# Substitutions in an antibody Fv against ribosomal protein bS18

The surface this antibody Fv covered on bS18, a protein of the bacterial small ribosomal subunit, combined helices and loops, with hydrophobic side chains lying among arginines and acidic residues. All structures here were predictions, and each reported effect rested on a computed assessment of the interface, not on a measurement.

Target: MPIKRTRQTVCLLCTHNVDAVTFRDTDVLRRFISSQNKILPRKKTGSCTKHQRSIAREIKRAREMGLLGYRGQ

Starting Fv: VH: QVHLVQSGAEVKKPGASVKVSCKASGYTFTLGAIHWVRQAPGQRLEWMGWINPLFGDTRYSQKFQDRVTITRDTSASTAYMELSSLRSEDTAVYYCALFNLDRGGRLSAIWGQGTMVTVSS VL: DIVMTQSPDSLAVSLGERATINCKSSQNLLDSDSKENLLAWYQQKPGQPPKLLFYWGSSRASGVPDRFSGSGSGTDFTLTISSLQAEDVAVYYCHQLLQSPQTFGGGTKVEIK

Modelled complex:
């Protein structure tokens, strides 16, 4: 099995003891969004299924409220 | 230190269109969406929609969806709101506002000075 | 749409006295993920744009004097000015951010008695 280093039993957010990510955590959420404004897949984020779903939901919520954008720097 | 400067007052006839500009300035800012909110004389604030200034995606209030177009020019750091098929009840002050969450989750709101649009025959 | 109802429509208060402004939403504004009530308060003085006072119900915006407080949860929210000053004469609005379209209350005009 050609296993990538990114195959993980513990997601990155779990490893760093990150509590639930919400729309308020815009710096965190922006890290899960590509340069084309797409939500990055689990393969690229290293997150577990639970955290990936939560991040995707919170990104969509932040977008709908008009609170999430990119830094222009 | 972000500052929003809007275009000047406009007088329009019924059936015309108006395009209001909102220029962002400041040497450091985090771009949230630019919201458009209007206020008819003596009335409540009314949300019209927003634009993400980087990607140009928008959300519109259903009330305005068929008459409002929100755009931007990234090279000029300017957002625009165009309202078509104007009626007398569209007489209002039109505001742009930048809502942004900082790293600590604190909300800031920066409002333009407002643009009076008067629709009269 | 979430209807925001403010009361009273206007309020006359003597200098140094307490002003109490109520806002009621037609739907629960508590966001279970963040545990915040997605409600903001604004002050608008004549000829000026709104100024943010509170967000998430009770979180104070920068530069807002201590005499202002925001409280409440769910569907019932209160903005209180503990000791009214002359510069507090304004119209106050609540604003829900939970659901599109975002909606504002009808406003409460605060005047000196």
């Amino acid at each position: 099995m050609p296993i990538k280093r990114t195959r993980q039993t513990v997601c990155l957010l779990c490893t760093h003891n990150v509590d639930a990510v919400t729309f308020r955590d815009t710096d965190v959420l922006r890290r899960f969004i590509s340069s084309q404004n797409k939500i990055l897949p689990r393969k690229k984020t290293g997150s577990c299924t639970k955290h990936q779903r939560s991040i995707a939901r919170e990104i969509k919520r932040a977008r709908e409220m008009g609170l999430l954008g990119y830094r222009g720097q | 230190q972000v500052h929003l400067v809007q275009s000047g007052a406009e007088v329009k006839k019924p059936g015309a269109s108006v395009k209001v500009s909102c220029k962002a300035s400041g040497y450091t800012f985090t771009l949230g969406a630019i919201h458009w909110v209007r206020q008819a004389p003596g009335q409540r604030l009314e949300w019209m929609g927003w634009i993400n200034p980087l990607f140009g995606d928008t959300r519109y209030s259903q009330k305005f969806q068929d008459r409002v177009t929100i755009t931007r020019d990234t090279s000029a750091s300017t957002a625009y709101m165009e309202l078509s098929s104007l009626r007398s009840e569209d007489t209002a002050v039109y505001y742009c506002a930048l809502f942004n969450l900082d790293r600590g989750g604190r909300l800031s709101a920066i409002w333009g000075q407002g643009t009076m649009v008067t629709v009269s025959s | 749409d979430i209807v925001m109802t403010q009361s009273p429509d206007s309020l006359a208060v003597s200098l140094g006295e307490r002003a109490t402004i109520n806002c009621k939403s037609s739907q629960n504004l508590l966001d279970s993920d963040s545990k915040e009530n997605l409600l903001a308060w604004y002050q608008q003085k004549p000829g000026q744009p709104p100024k943010l006072l509170f967000y998430w119900g009770s979180s104070r915006a920068s530069g807002v004097p201590d005499r202002f407080s925001g409280s409440g949860s769910g569907t019932d929210f209160t903005l209180t000015i503990s000791s009214l000053q002359a510069e507090d004469v304004a119209v106050y609005y609540c604003h829900q951010l939970l659901q599109s379209p975002q909606t504002f209350g009808g406003g409460t005009k605060v005047e000196i008695k």

H: and L: mark the binder's heavy and light chains, and target residues have no prefix. Numbering is sequential along each chain. Each mutant was built on, and compared with, the working design, meaning the best one so far.

## L:L38I

L:L38I left computed binding about unchanged. Leucine and isoleucine both rested against target F23, suggesting that this CDR-L1 contact tolerated either branching pattern. The leucine stayed.

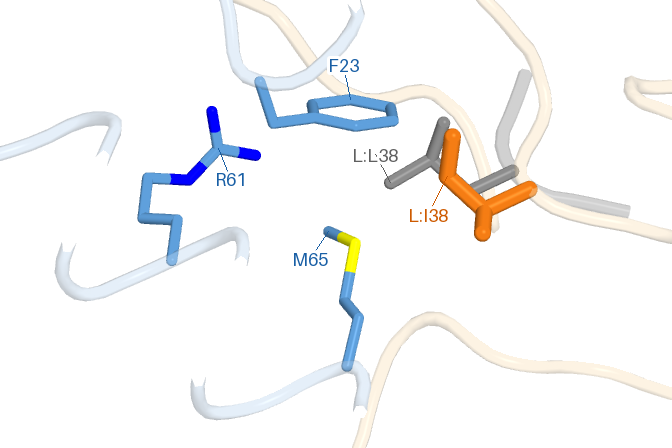
L:L38I near target F23, R61 and M65, with the old side chain gray, the new one orange and target residues blue. Dashes in these pictures mark polar contacts in a single prediction; the text goes by what most predictions agree on, which may be fewer bonds.

## H:L31M

H:L31M was predicted to bind about as tightly as the working design. The CDR-H1 leucine had grazed R30, G69 and Y70, whereas methionine formed backbone-to-backbone hydrogen bonds with G69 and Y70. Such bonds require no particular side chain, and the substitution was not kept.

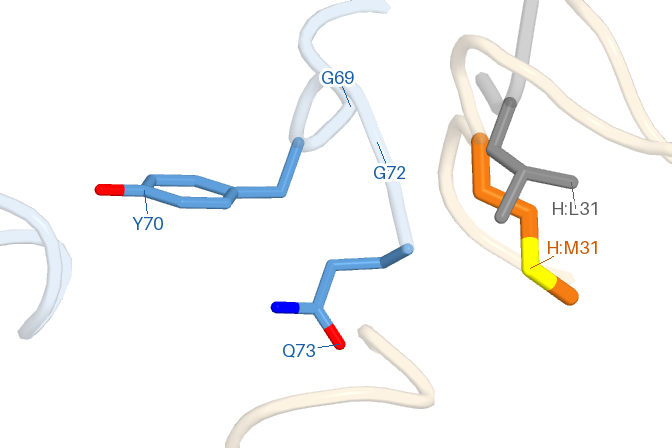
H:L31M with target G69, Y70, G72 and Q73.

## H:T28N and H:L31A

Pairing H:T28N with H:L31A made little difference to predicted affinity, and neither was retained. CDR-H1 position H:28 had no stable target contact with either residue, and H:A31 still brushed G69 and Y70. With leucine, methionine and alanine faring alike, side-chain size at H:31 seemed unimportant.

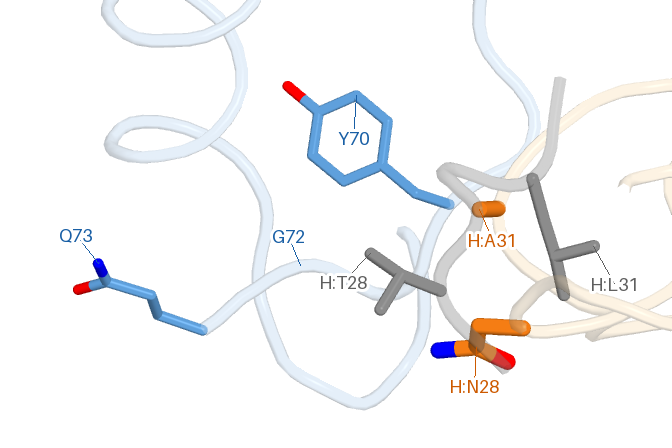
H:T28N and H:L31A with target Y70, G72 and Q73.

## L:D33W

With L:D33W, computed binding held roughly level. The CDR-L1 aspartate had formed salt bridges with R57 and R61 while lying against the like-charged E58. Tryptophan instead packed against A20, T22, S54, R57 and E58 and hydrogen-bonded to the V21 backbone, while H:W50 lost its packing with E64. Broader packing may have offset the lost attractions. The aspartate remained.

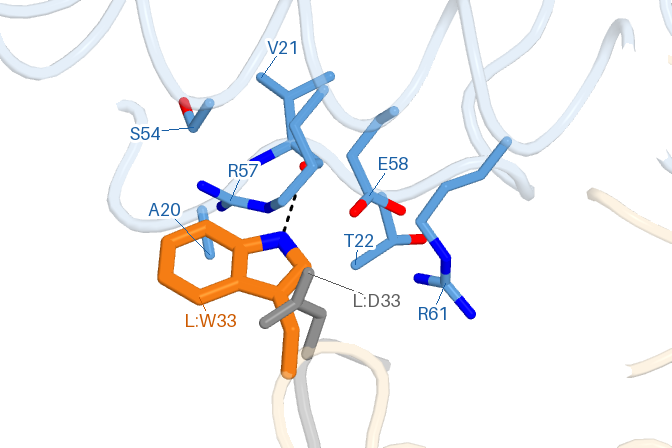
L:D33W with target A20, T22, S54, R57, E58 and R61.

## H:L101R and L:D31N

The mutant carrying H:L101R and L:D31N was predicted to bind more weakly and was dropped. H:L101 in CDR-H3 had nestled against F23, T26 and L67, and L:D31 in CDR-L1 had formed a salt bridge with R61. The mutant could not be placed reliably, so its contacts were unknown. Either charging a hydrophobic contact or removing the ion pair could have hurt.

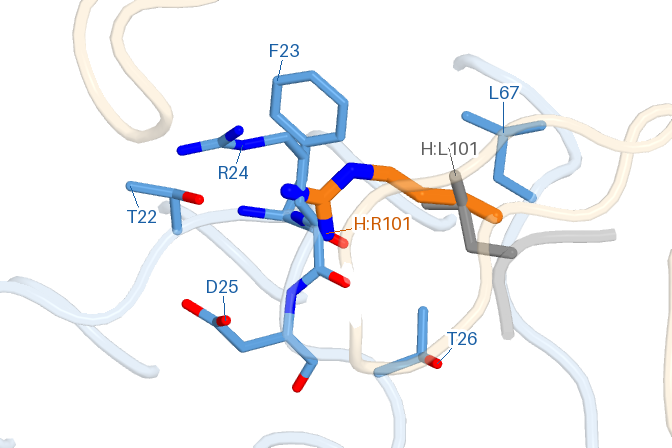
H:L101R overlaid on the working design's pose, near target F23, T26 and L67.

## H:L101R

H:L101R alone was also expected to reduce affinity, so the leucine stayed. No dependable pose emerged, but a long, positive side chain plausibly fitted poorly beside F23 and L67. This substitution was enough for a predicted loss, which left the effect of L:D31N unresolved.

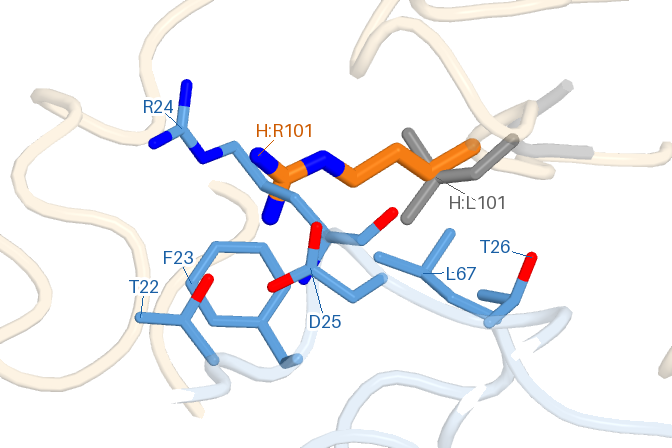
H:L101R superimposed on the earlier pose, with target T22 through T26 and L67.

## L:L38Y and L:W56V

Computed binding went down with L:L38Y plus L:W56V, and both were discarded. L:L38 and the CDR-L2 residue L:W56 had each packed against F23. Enlarging one and shrinking the other may have spoiled the fit around that ring, but the mutant's placement was uncertain and the effects could not be separated.

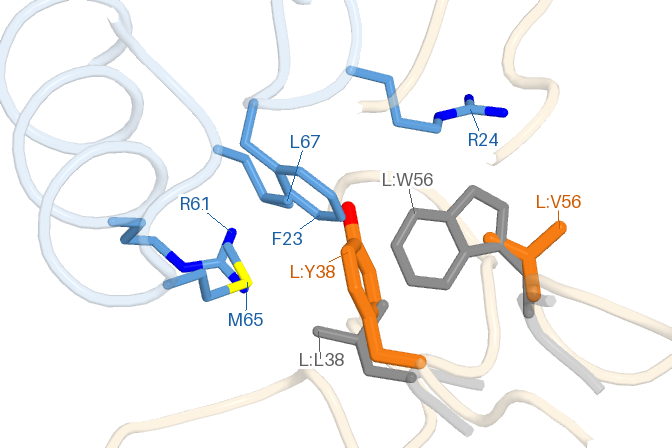
L:L38Y and L:W56V overlaid on the earlier pose, near target F23, R24 and M65.

## H:R59K and L:L97N

Together, H:R59K and L:L97N were expected to reduce affinity and were not kept. H:R59 in CDR-H2 had made a salt bridge with E64, while L:L97 in CDR-L3 lay at the edge of M65. Lysine retains the charge but lacks arginine's forked hydrogen-bonding group, and asparagine is more polar than leucine. Without a trustworthy pose, either remained a possible cause.

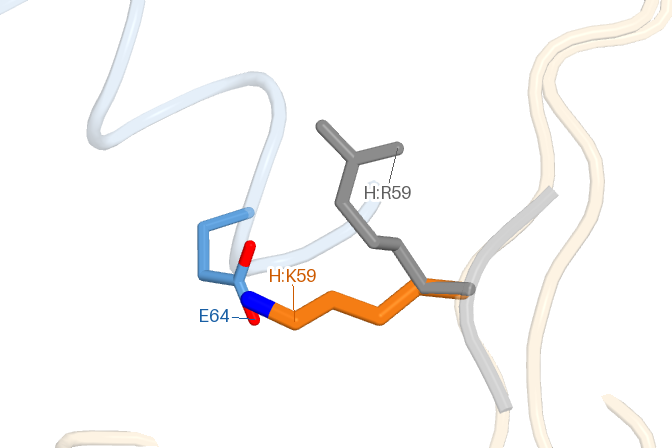
H:R59K placed on the earlier pose beside target E64.

## H:R59T

The H:R59T mutant was predicted to bind more weakly, leaving the starting Fv as the working design. Its contacts could not be assigned with confidence. Short, neutral threonine cannot form a salt bridge, however, so losing the pairing with E64 was a likely explanation.

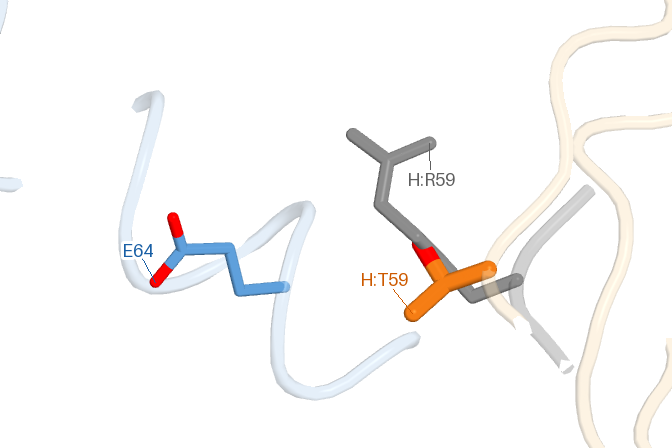
H:R59T with target E64.

## H:P53L

Computed binding went up sharply with H:P53L, and this mutant became the working design. Neither residue at this CDR-H2 position touched the target consistently, but the pose shifted. H:H35 left G66 and hydrogen-bonded to the M65 backbone, H:W50 lost packing with R63 and gained it with M65, and H:N52 gained a hydrogen bond to the G66 backbone. Proline restricts backbone geometry, so replacing it may have let the loop settle differently.

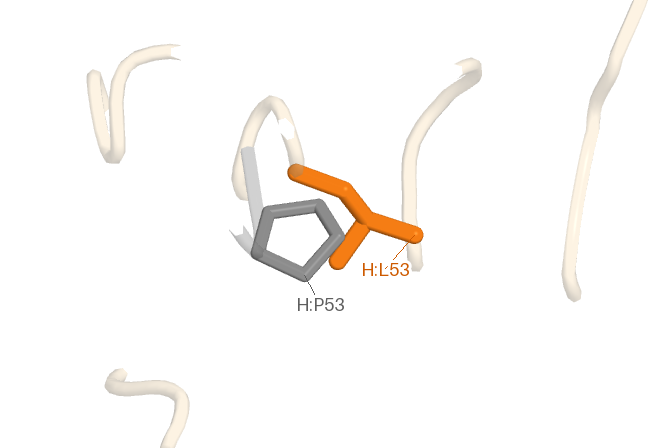
H:P53L with the previous binder overlaid on the new pose and no target residue near enough to draw.

## L:D31N and L:L98E

Combining L:D31N with L:L98E was expected to reduce affinity greatly, and neither was adopted. L:D31 had touched F23 and paired with R61, despite the nearby negative charge of E58, while L:L98 in CDR-L3 had leaned against R61. No reliable pose was found for the mutant. Disturbing both charge pairing and packing at R61 might have explained the drop, though neither substitution was tested alone.

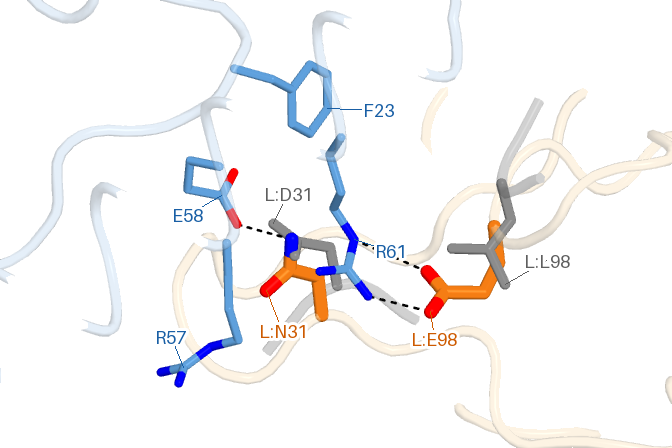
L:D31N and L:L98E with target F23, R57, E58 and R61.

## H:L54D

H:L54D was predicted to bind more tightly and was carried forward. This CDR-H2 leucine had contacted Y70 in the starting complex but had no steady partner after the pose shifted. Aspartate made only glancing contact with R30. Attraction to that arginine, or removal of an unused hydrophobic group, may have helped, though so light a contact did not settle the reason.

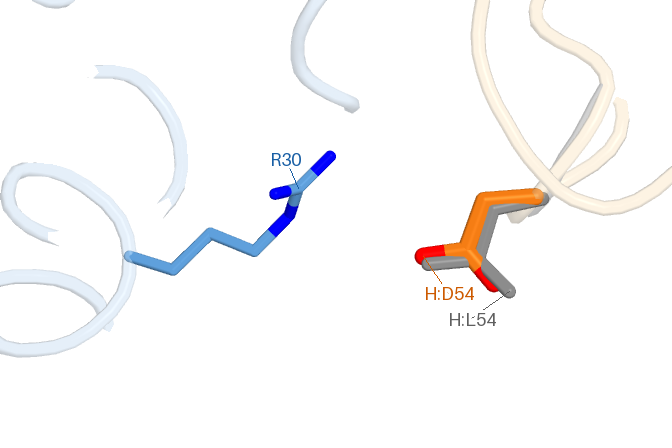
H:L54D with target R30.

## H:A109I and L:E36S

H:A109I with L:E36S was expected to enhance affinity, and both entered the working design. Position H:109 in CDR-H3 had no persistent target contact before or after. In CDR-L1, glutamate had packed against F23 and R24 and formed a salt bridge with R24; serine kept the F23 contact and hydrogen-bonded to R24.

Elsewhere, H:H35 gained packing with M65 and L:D33 with A20, while L:S34 lost it with F23. A smaller interface residue or an indirect adjustment of CDR-H3 could have improved the fit, so the credit belonged to the pair.

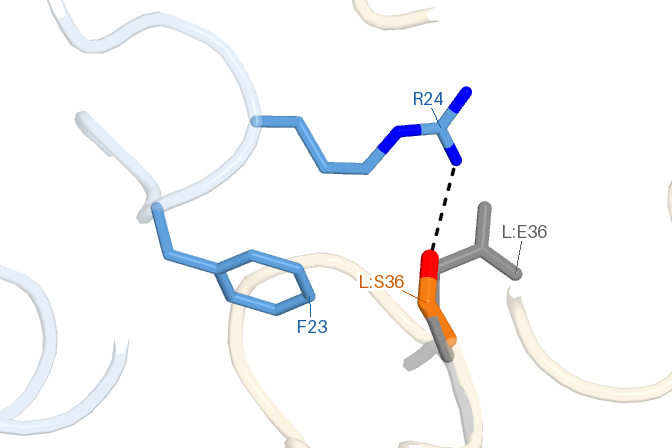
L:E36S with target F23 and R24.

## H:D57K

H:D57K sent computed binding down and was rejected. The CDR-H2 aspartate had lain along G69, Y70 and R71, hydrogen-bonding to the backbone of Y70 and R71. Lysine kept only the Y70 packing, and neighboring H:T58 lost its backbone hydrogen bond to Y70. A carboxylate can accept hydrogen bonds from backbone amides whereas charged lysine cannot, which probably contributed.

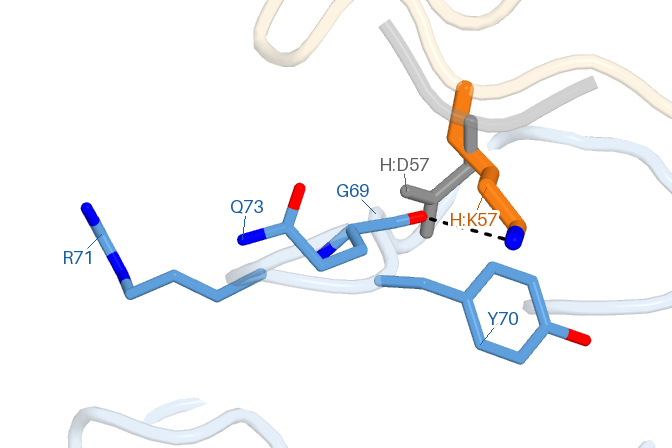
H:D57K with target G69, Y70, R71 and Q73.

## H:F55N

Predicted affinity was essentially the same with H:F55N, so phenylalanine stayed. Its CDR-H2 ring had packed against N37 and G69, whereas asparagine only skimmed those residues and Q73. L:S34 meanwhile regained its F23 contact. The ring appeared dispensable in this pose.

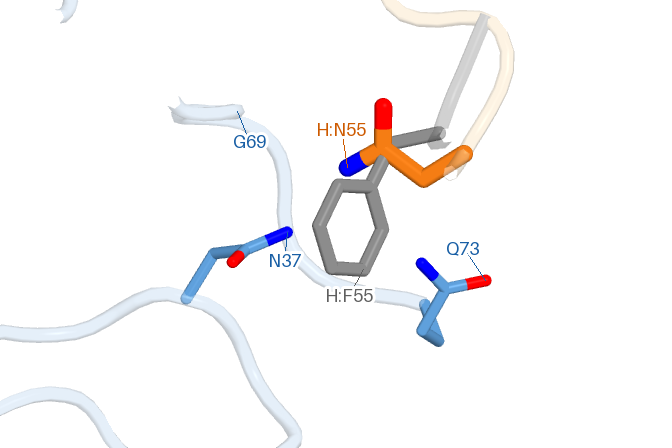
H:F55N with target N37, G69 and Q73.

## H:P53L, H:L54D, H:A109I and L:E36S together

The best design overall carried these four substitutions. It was predicted to bind far more tightly than the starting Fv, with moderate confidence in the modelled interface.

Final Fv: VH: QVHLVQSGAEVKKPGASVKVSCKASGYTFTLGAIHWVRQAPGQRLEWMGWINLDFGDTRYSQKFQDRVTITRDTSASTAYMELSSLRSEDTAVYYCALFNLDRGGRLSIIWGQGTMVTVSS VL: DIVMTQSPDSLAVSLGERATINCKSSQNLLDSDSKSNLLAWYQQKPGQPPKLLFYWGSSRASGVPDRFSGSGSGTDFTLTISSLQAEDVAVYYCHQLLQSPQTFGGGTKVEIK

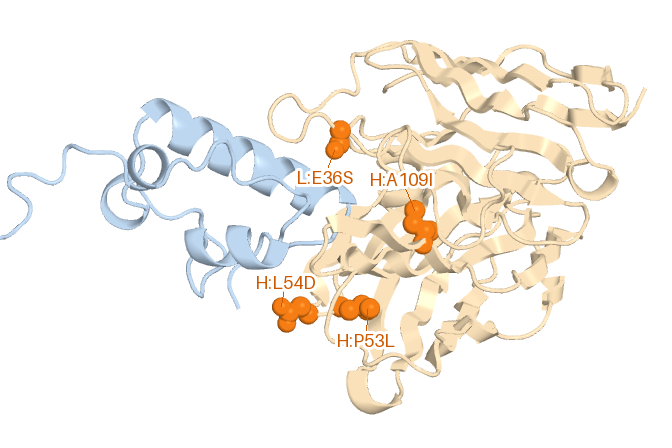
The whole final complex, with the target pale blue, the binder pale orange and side chains that differ from the start as orange spheres.

## What the predictions favored against bS18

The predictions favored hydrophobic side chains over the target's nonpolar patch: L:L38 and L:W56 against F23 and M65, and H:L101 against T26 and L67. Complementary charges surrounded them, with H:R59 facing E64, H:R103 facing D27, L:D31 facing R61 and L:D33 facing R57, although tryptophan served equally at L:33 in the starting design.

The target backbone from E64 to R71 called for hydrogen-bonding partners, supplied by residues including H:H35, H:W50, H:N52 and H:D57. The predictions also preferred leucine to proline at H:53, aspartate to leucine at H:54, and serine at L:36 together with isoleucine at H:109. Positions H:31 and H:55 tolerated the changes tried.

The substitutions to avoid, on computed binding, were arginine at H:101, threonine at H:59 and lysine at H:57. The same held for H:R59K with L:L97N, and for the paired changes to the light-chain residues around F23 or R61.